Student: Which surface of the target, a bacterial endonuclease, does this nanobody cover?

The target sequence is MSWYVYILKCSDNTYYTGVTKDLKRRVDEHNGDDKKAAKYTKSRRPVRLFWSEPHESRSSACQREAAIKRMKRTEKVALASRV

The starting binder is DVQLVESGGGLVQAGGSLRLSCAASGFTFSNYLMYWGRQAPGKGREWVSGIGLDGSDKAYAKSVKGRFTISRDNAKNTLYLQMNNLKPEDTALYYCARLDPYGSRIAYWGQGTQVTVSS

A model of the two together, with the target as the first chain:
Amino acid sequence: MSWYVYILKCSDNTYYTGVTKDLKRRVDEHNGDDKKAAKYTKSRRPVRLFWSEPHESRSSACQREAAIKRMKRTEKVALASRV
Amino acid sequence: DVQLVESGGGLVQAGGSLRLSCAASGFTFSNYLMYWGRQAPGKGREWVSGIGLDGSDKAYAKSVKGRFTISRDNAKNTLYLQMNNLKPEDTALYYCARLDPYGSRIAYWGQGTQVTVSS
Repeated sequence: MSWYVYILKCSDNTYYTGVTKDLKRRVDEHNGDDKKAAKYTKSRRPVRLFWSEPHESRSSACQREAAIKRMKRTEKVALASRV
Repeated sequence: DVQLVESGGGLVQAGGSLRLSCAASGFTFSNYLMYWGRQAPGKGREWVSGIGLDGSDKAYAKSVKGRFTISRDNAKNTLYLQMNNLKPEDTALYYCARLDPYGSRIAYWGQGTQVTVSS
């Protein structure tokens, strides 16, 4: 069972970064569950999955999440387009 | 079926320009991050430039920044690469690619278009 760090593209063209164990469920929550969605994404629906990365632990995913939150928009595109 | 078809390559002298196109079909183009890569003879694949879903966010490899411009037209399902001030080291097979954000990040590539820059 993996943790995922993910980036969403919001309707206002901003990015949101989070962690989850279930990408599909979490994206659905952001778009349709007013209690489970983040305040940021709820006001910027619809949101679409832009990138994700599997991690073996929550700690590793959270460290990666913090690093990604500091990235500029162009750095996020570079990260997401590297194979 | 996902299809990516590159065009616009050719032979050009150093300092010249080319515009590459990538026609996409078989998927919702605007939902995917796209990128250009290239492969020179005897070398591995090199990432060149990437572009976000709506085209407003762009990134470039250091070797092409300031000379190449990536763009997309989501209404026409087409990705572009404008290449200016071309150098012999830009000679390569250029391909466009789509990355799956959910899975193992498996990229689907087109067959490519050859760019040859003579000195």

Tutor: It covers a patch of strands and flanking helices, where hydrophobic target residues such as L49, F50 and V77 lie alongside the basic K9, R48 and R73. Every structure and outcome here is a computed prediction, with no experimental confirmation.

Student: The first trial is G to D at position 52, in CDR2, where the glycine only grazes target F50 and V77. Does binding get worse or better?

Tutor: Far better, by prediction. Binder D52 forms a salt bridge with target K9 and a hydrogen bond to target Y15, so the gain probably comes from placing an acid beside that lysine. This variant becomes the current lead.

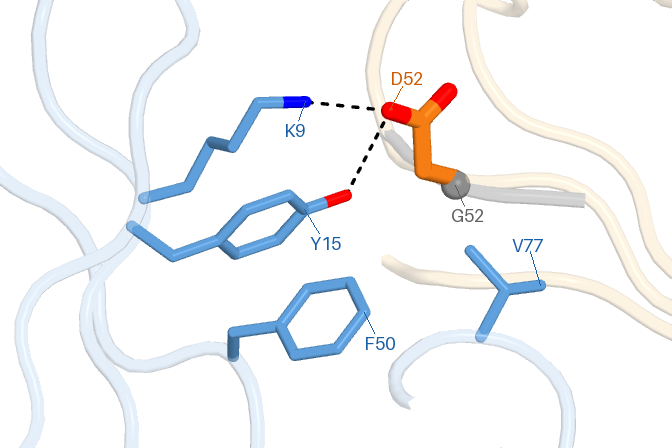
G to D at position 52 near target K9, Y15, F50 and V77, with the old residue gray, the new one orange and the target's residues blue. Throughout, dashed lines are the polar contacts of just the one model drawn; a bond that most other predictions lack is treated as absent in the text.

Student: Next come L to V at position 33, in CDR1, and D to N at position 54, in CDR2. The leucine rests on target F50, V77, A80 and S81; the aspartate pairs with target K9 and hydrogen-bonds to N13. Would one anticipate weaker binding?

Tutor: No, better binding is predicted, and both mutations join the current lead. The valine keeps those contacts except V77, while the asparagine keeps N13 and gives up the salt bridge. With binder D52 already serving target K9, that charge may be dispensable, but neither mutation can be credited alone.

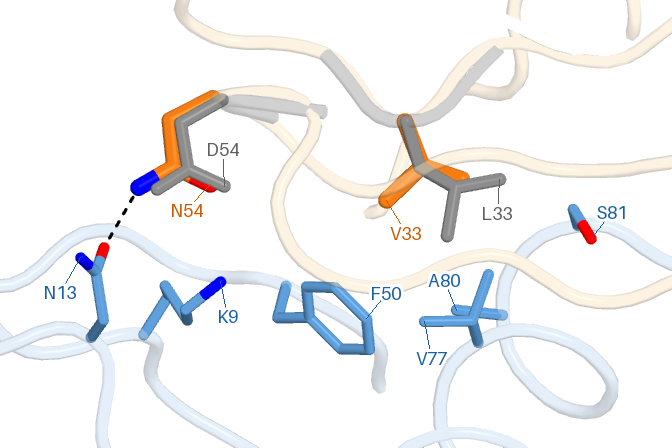
L to V at position 33 and D to N at position 54, near target K9, N13, F50 and S81.

Student: Now take V to I at position 33 and N to R at position 54, replacing the residues against target F50 and N13. True or false: binding weakens.

Tutor: True, it is predicted to be far weaker, and no reliable binding arrangement emerges. The arginine may be repelled near target K9, or the isoleucine may fit poorly.

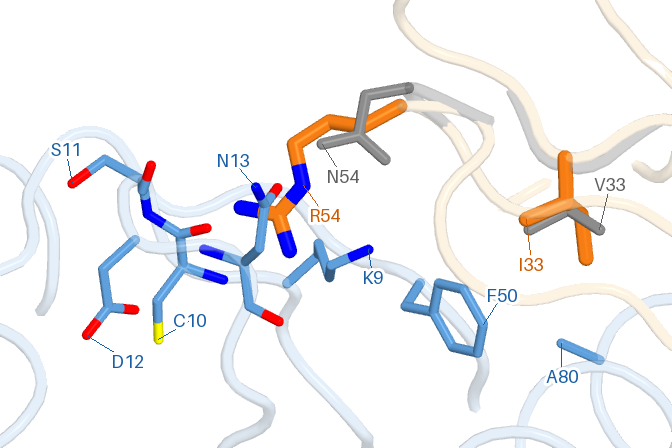
V to I at position 33 and N to R at position 54, overlaid on the earlier pose near target K9, N13 and F50.

Student: In CDR2, binder G50 lightly touches target V77 and S81. Does G to L at position 50 improve or worsen binding?

Tutor: It greatly worsens predicted binding. The leucine reaches target A80 and S81, but binder V33 loses both and binder Y35 loses S81. The added bulk seems to displace its neighbours.

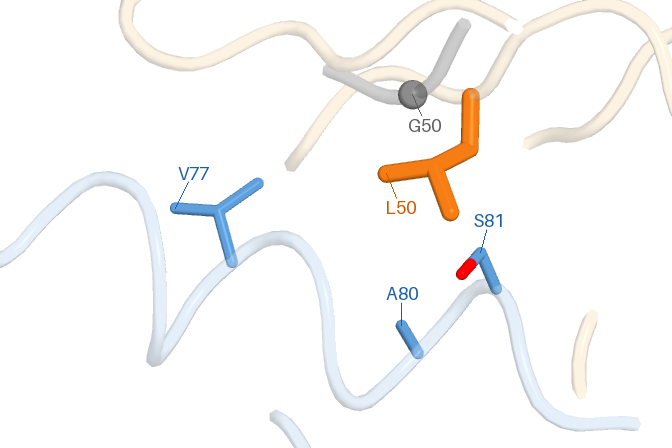
G to L at position 50, near target V77, A80 and S81.

Student: Binder N31, in CDR1, leans on and hydrogen-bonds to target R48, while binder Y102, in CDR3, lies against target L23, K24 and L49. Do N to D at position 31 and Y to L at position 102 improve complementarity?

Tutor: No, modelled binding worsens. The aspartate forms a salt bridge with target R48, but the leucine only skims target L23, L49 and S52. Lost packing may outweigh the new charge pair.

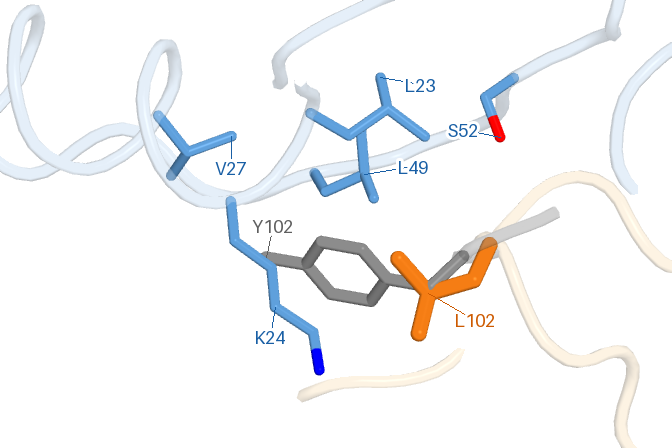
Y to L at position 102, near target L23, K24 and L49.

Student: With only Y to I at position 102, replacing that same ring, is binding worse or better?

Tutor: Worse, the prediction says. The isoleucine retains target L49 but loses L23 and K24, suggesting that hydrophobic character cannot replace the ring's reach.

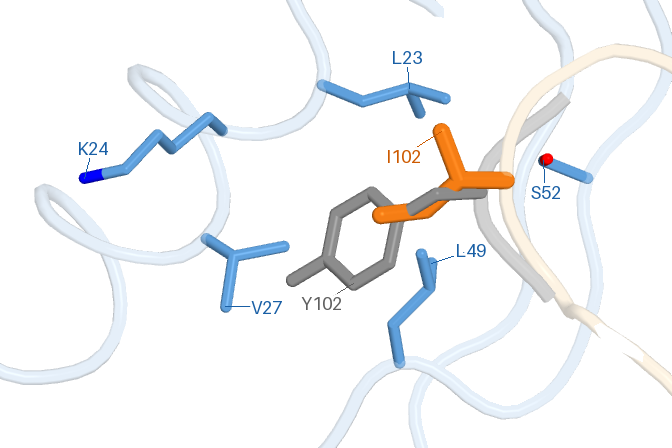
Y to I at position 102, near target L23, K24 and L49.

Student: Binder D52 pairs with target K9 and touches F50. Would one anticipate D to Q at position 52 binding less well than the current lead?

Tutor: Yes, far weaker binding is expected. The binder adopts another pose, with the glutamine against target D28 and G32 and bonded to the D28 backbone. The charge pair probably helps anchor the original arrangement.

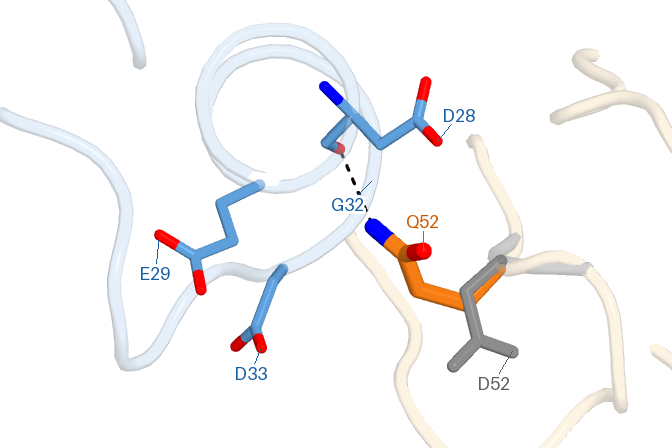
D to Q at position 52 near target D28 and G32, with the earlier binder overlaid on the variant's pose.

Student: Consider Y to Q at position 102 with R to W at position 105, both in CDR3. The tyrosine covers target L23, K24 and L49, and the arginine hydrogen-bonds to the backbone of target R82. True or false: these mutations weaken binding.

Tutor: True, computed binding falls sharply. The glutamine keeps only target L49, and the tryptophan settles on target P54. Losing either the ring or the backbone bond could be responsible.

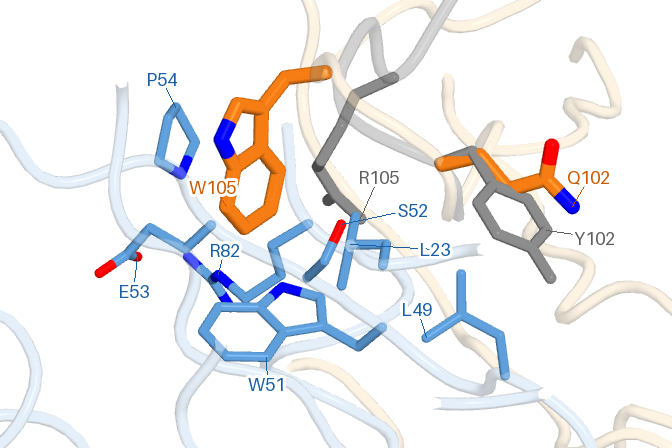
Y to Q at position 102 and R to W at position 105, near target L23, L49, P54 and R82.

Student: Binder N54 hydrogen-bonds to target N13. Does N to V at position 54 improve or worsen binding?

Tutor: It is predicted to worsen it greatly. Valine finds no lasting contact, and binder D52 and L53 lose some packing. Its side chain cannot hydrogen-bond, which may leave the loop less well seated.

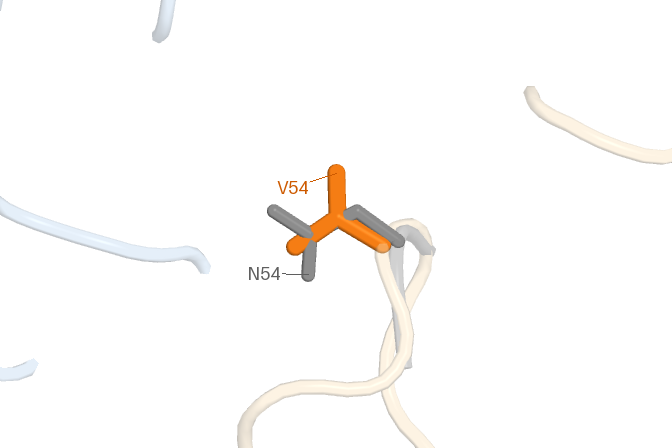
N to V at position 54, with the earlier binder overlaid on the variant's pose.

Student: In CDR2, binder D57 forms salt bridges with target K9 and R73 and a hydrogen bond to Y15, while binder K58 brushes target T74 and V77. Do D to Q at position 57 and K to N at position 58 improve the fit?

Tutor: No, predicted binding is far worse. The pose changes, putting the glutamine on target D33 and the asparagine's backbone against target G32 and D34. Losing the well-connected acid is the likelier cause, though this trial does not isolate it.

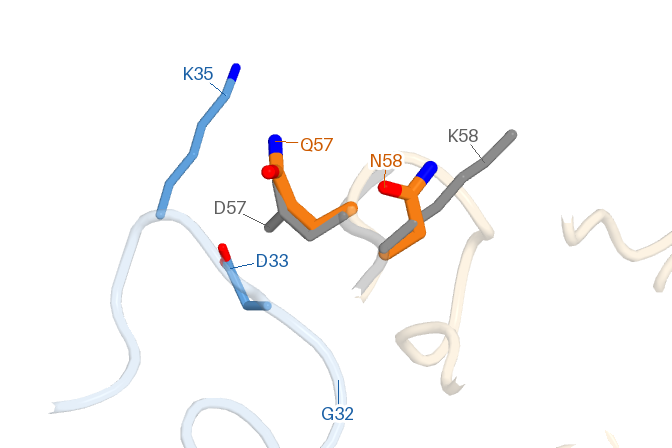
D to Q at position 57 and K to N at position 58 near target G32 and D33, with the earlier binder overlaid on the variant's pose.

Student: In CDR3, the backbone of binder G103 hydrogen-bonds to target S52. Is binding worse or better with G to N at position 103?

Tutor: Better, by prediction, and the mutation joins the current lead. The asparagine hardly touches target S52, but binder S104 now bonds to that residue's backbone, and binder L99 and L53 gain packing on target R82 and F50, respectively. The benefit looks indirect, perhaps through loop shape.

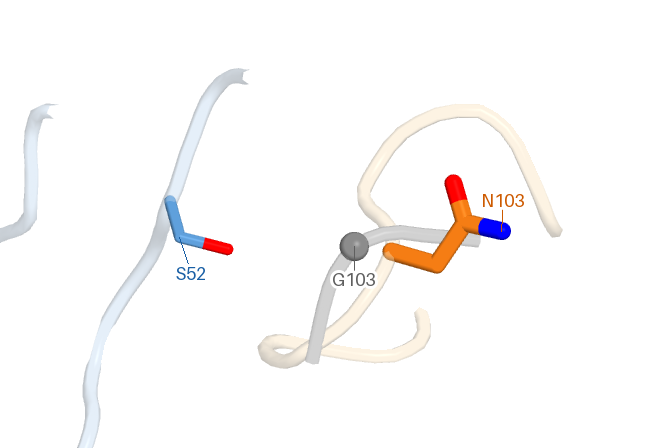
G to N at position 103, near target S52.

Student: Binder D52 still pairs with target K9. Would one anticipate weaker binding from D to W at position 52?

Tutor: Yes, far weaker binding is expected, with no dependable pose. Tryptophan removes the charge and is probably too bulky here.

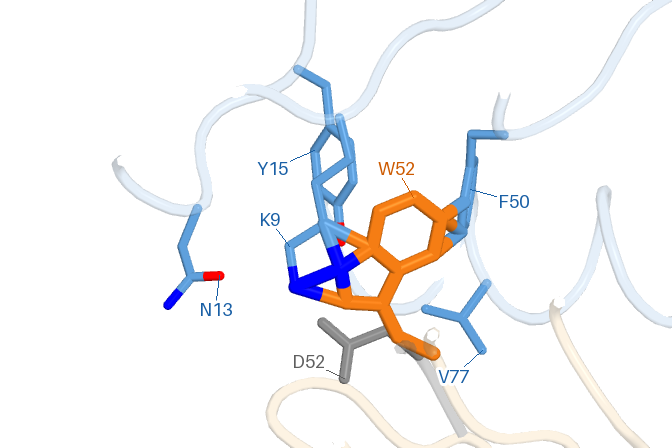
D to W at position 52, near target K9, Y15 and F50.

Student: Binder S56, in CDR2, just reaches target K9 and R73. True or false: S to R at position 56 weakens binding.

Tutor: True, modelled binding is much weaker. The binder sits differently, and the arginine has no stable partner. Repulsion from those two basic residues is a plausible cause.

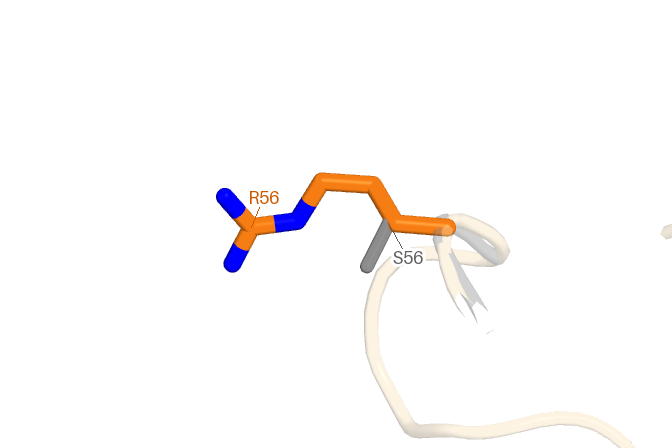
S to R at position 56, with the earlier binder overlaid on the variant's pose.

Student: In CDR3, binder P101 rests on target L49, and its backbone hydrogen-bonds to target S52. Does P to F at position 101 help or hurt?

Tutor: It hurts predicted binding badly. Phenylalanine still touches target L49, but the bonds to S52 disappear. Proline's rigidity probably holds the backbone in place for them.

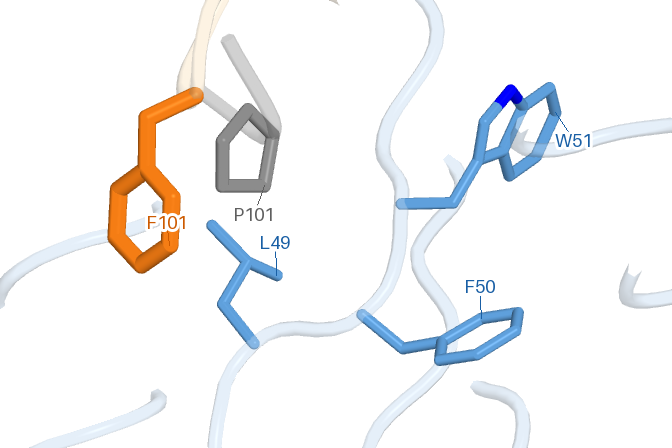
P to F at position 101, near target L49, F50 and W51.

Student: Binder V33 contacts target F50, A80 and S81, and binder Y102 contacts target L23, K24 and L49. Do V to Y at position 33 and Y to L at position 102 improve complementarity?

Tutor: No, computed binding is far worse, and the placement is too uncertain to read contacts from. A ring at 33 may crowd the interface, compounding the loss of one at 102.

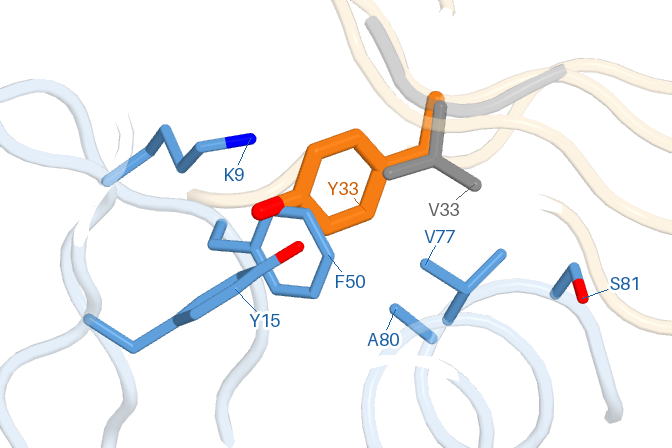
V to Y at position 33, overlaid on the earlier pose near target F50, A80 and S81.

Student: Back at the serine that grazes target K9 and R73, is binding worse or better with S to Y at position 56?

Tutor: Most likely neither; predicted binding is about the same, so the current lead keeps its serine. The tyrosine lies against target N13 and R73. Since a large residue fits, arginine's problem here is more likely its charge.

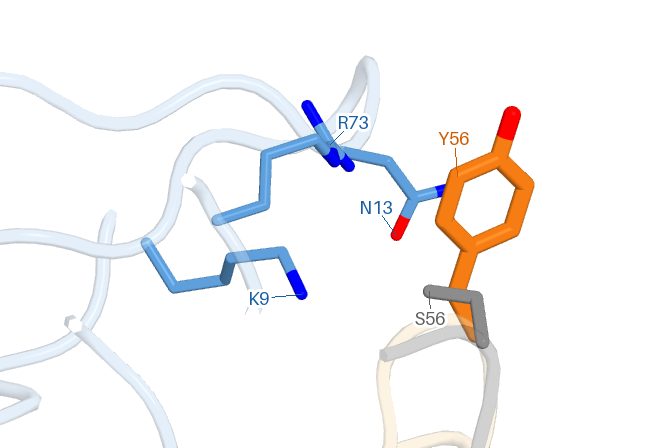
S to Y at position 56, near target K9, N13 and R73.

Student: Binder Y102 touches target K24 as well as L23 and L49. Would one anticipate weaker binding from Y to D at position 102?

Tutor: Yes, weaker binding is predicted. The aspartate makes only glancing contact with target L23, L49 and S52, and no salt bridge with K24. This patch seems to reward broad packing.

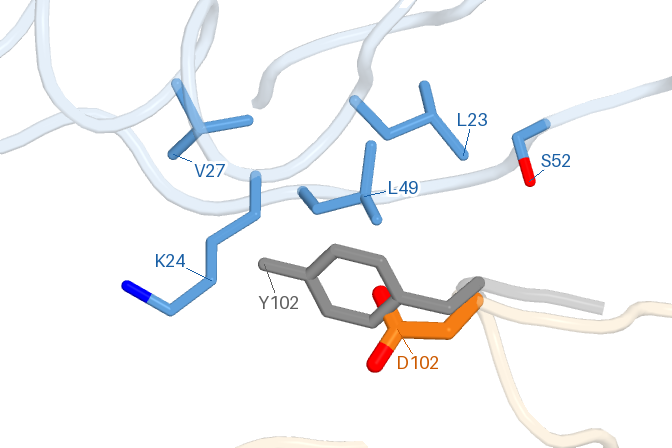
Y to D at position 102, near target L23, K24 and L49.

Student: Which design ranks best overall?

Tutor: The current lead, which is predicted to bind far better than the start, with a confidently modelled interface. It carries L to V at position 33, G to D at position 52, D to N at position 54 and G to N at position 103.

Its sequence is DVQLVESGGGLVQAGGSLRLSCAASGFTFSNYVMYWGRQAPGKGREWVSGIDLNGSDKAYAKSVKGRFTISRDNAKNTLYLQMNNLKPEDTALYYCARLDPYNSRIAYWGQGTQVTVSS

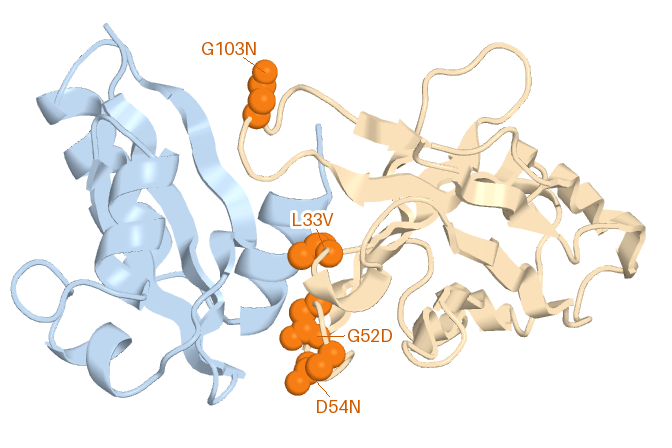
The whole final complex, with the target pale blue, the binder pale orange and the side chains that differ from the start as orange spheres.

Student: So what does this target want from a binder?

Tutor: The predictions favor an acidic, polar CDR2: binder D52 facing target K9, binder D57 facing target R73 and Y15, and binder N54 hydrogen-bonding to target N13. Over target F50, A80 and S81, they favor a compact hydrophobic residue at binder position 33, with glycine at 50 leaving room. Binder Y35 and W47 also meet target S81, though no trial varies them.

In CDR3, they favor proline at 101 for backbone bonds to target S52, tyrosine at 102 to span target L23, K24 and L49, and asparagine over glycine at 103. They argue against arginine near target K9, removing the acid at binder position 52, a nonpolar residue at 54, bulk at 50 and probably 33, and trading the ring at 102 for a smaller side chain.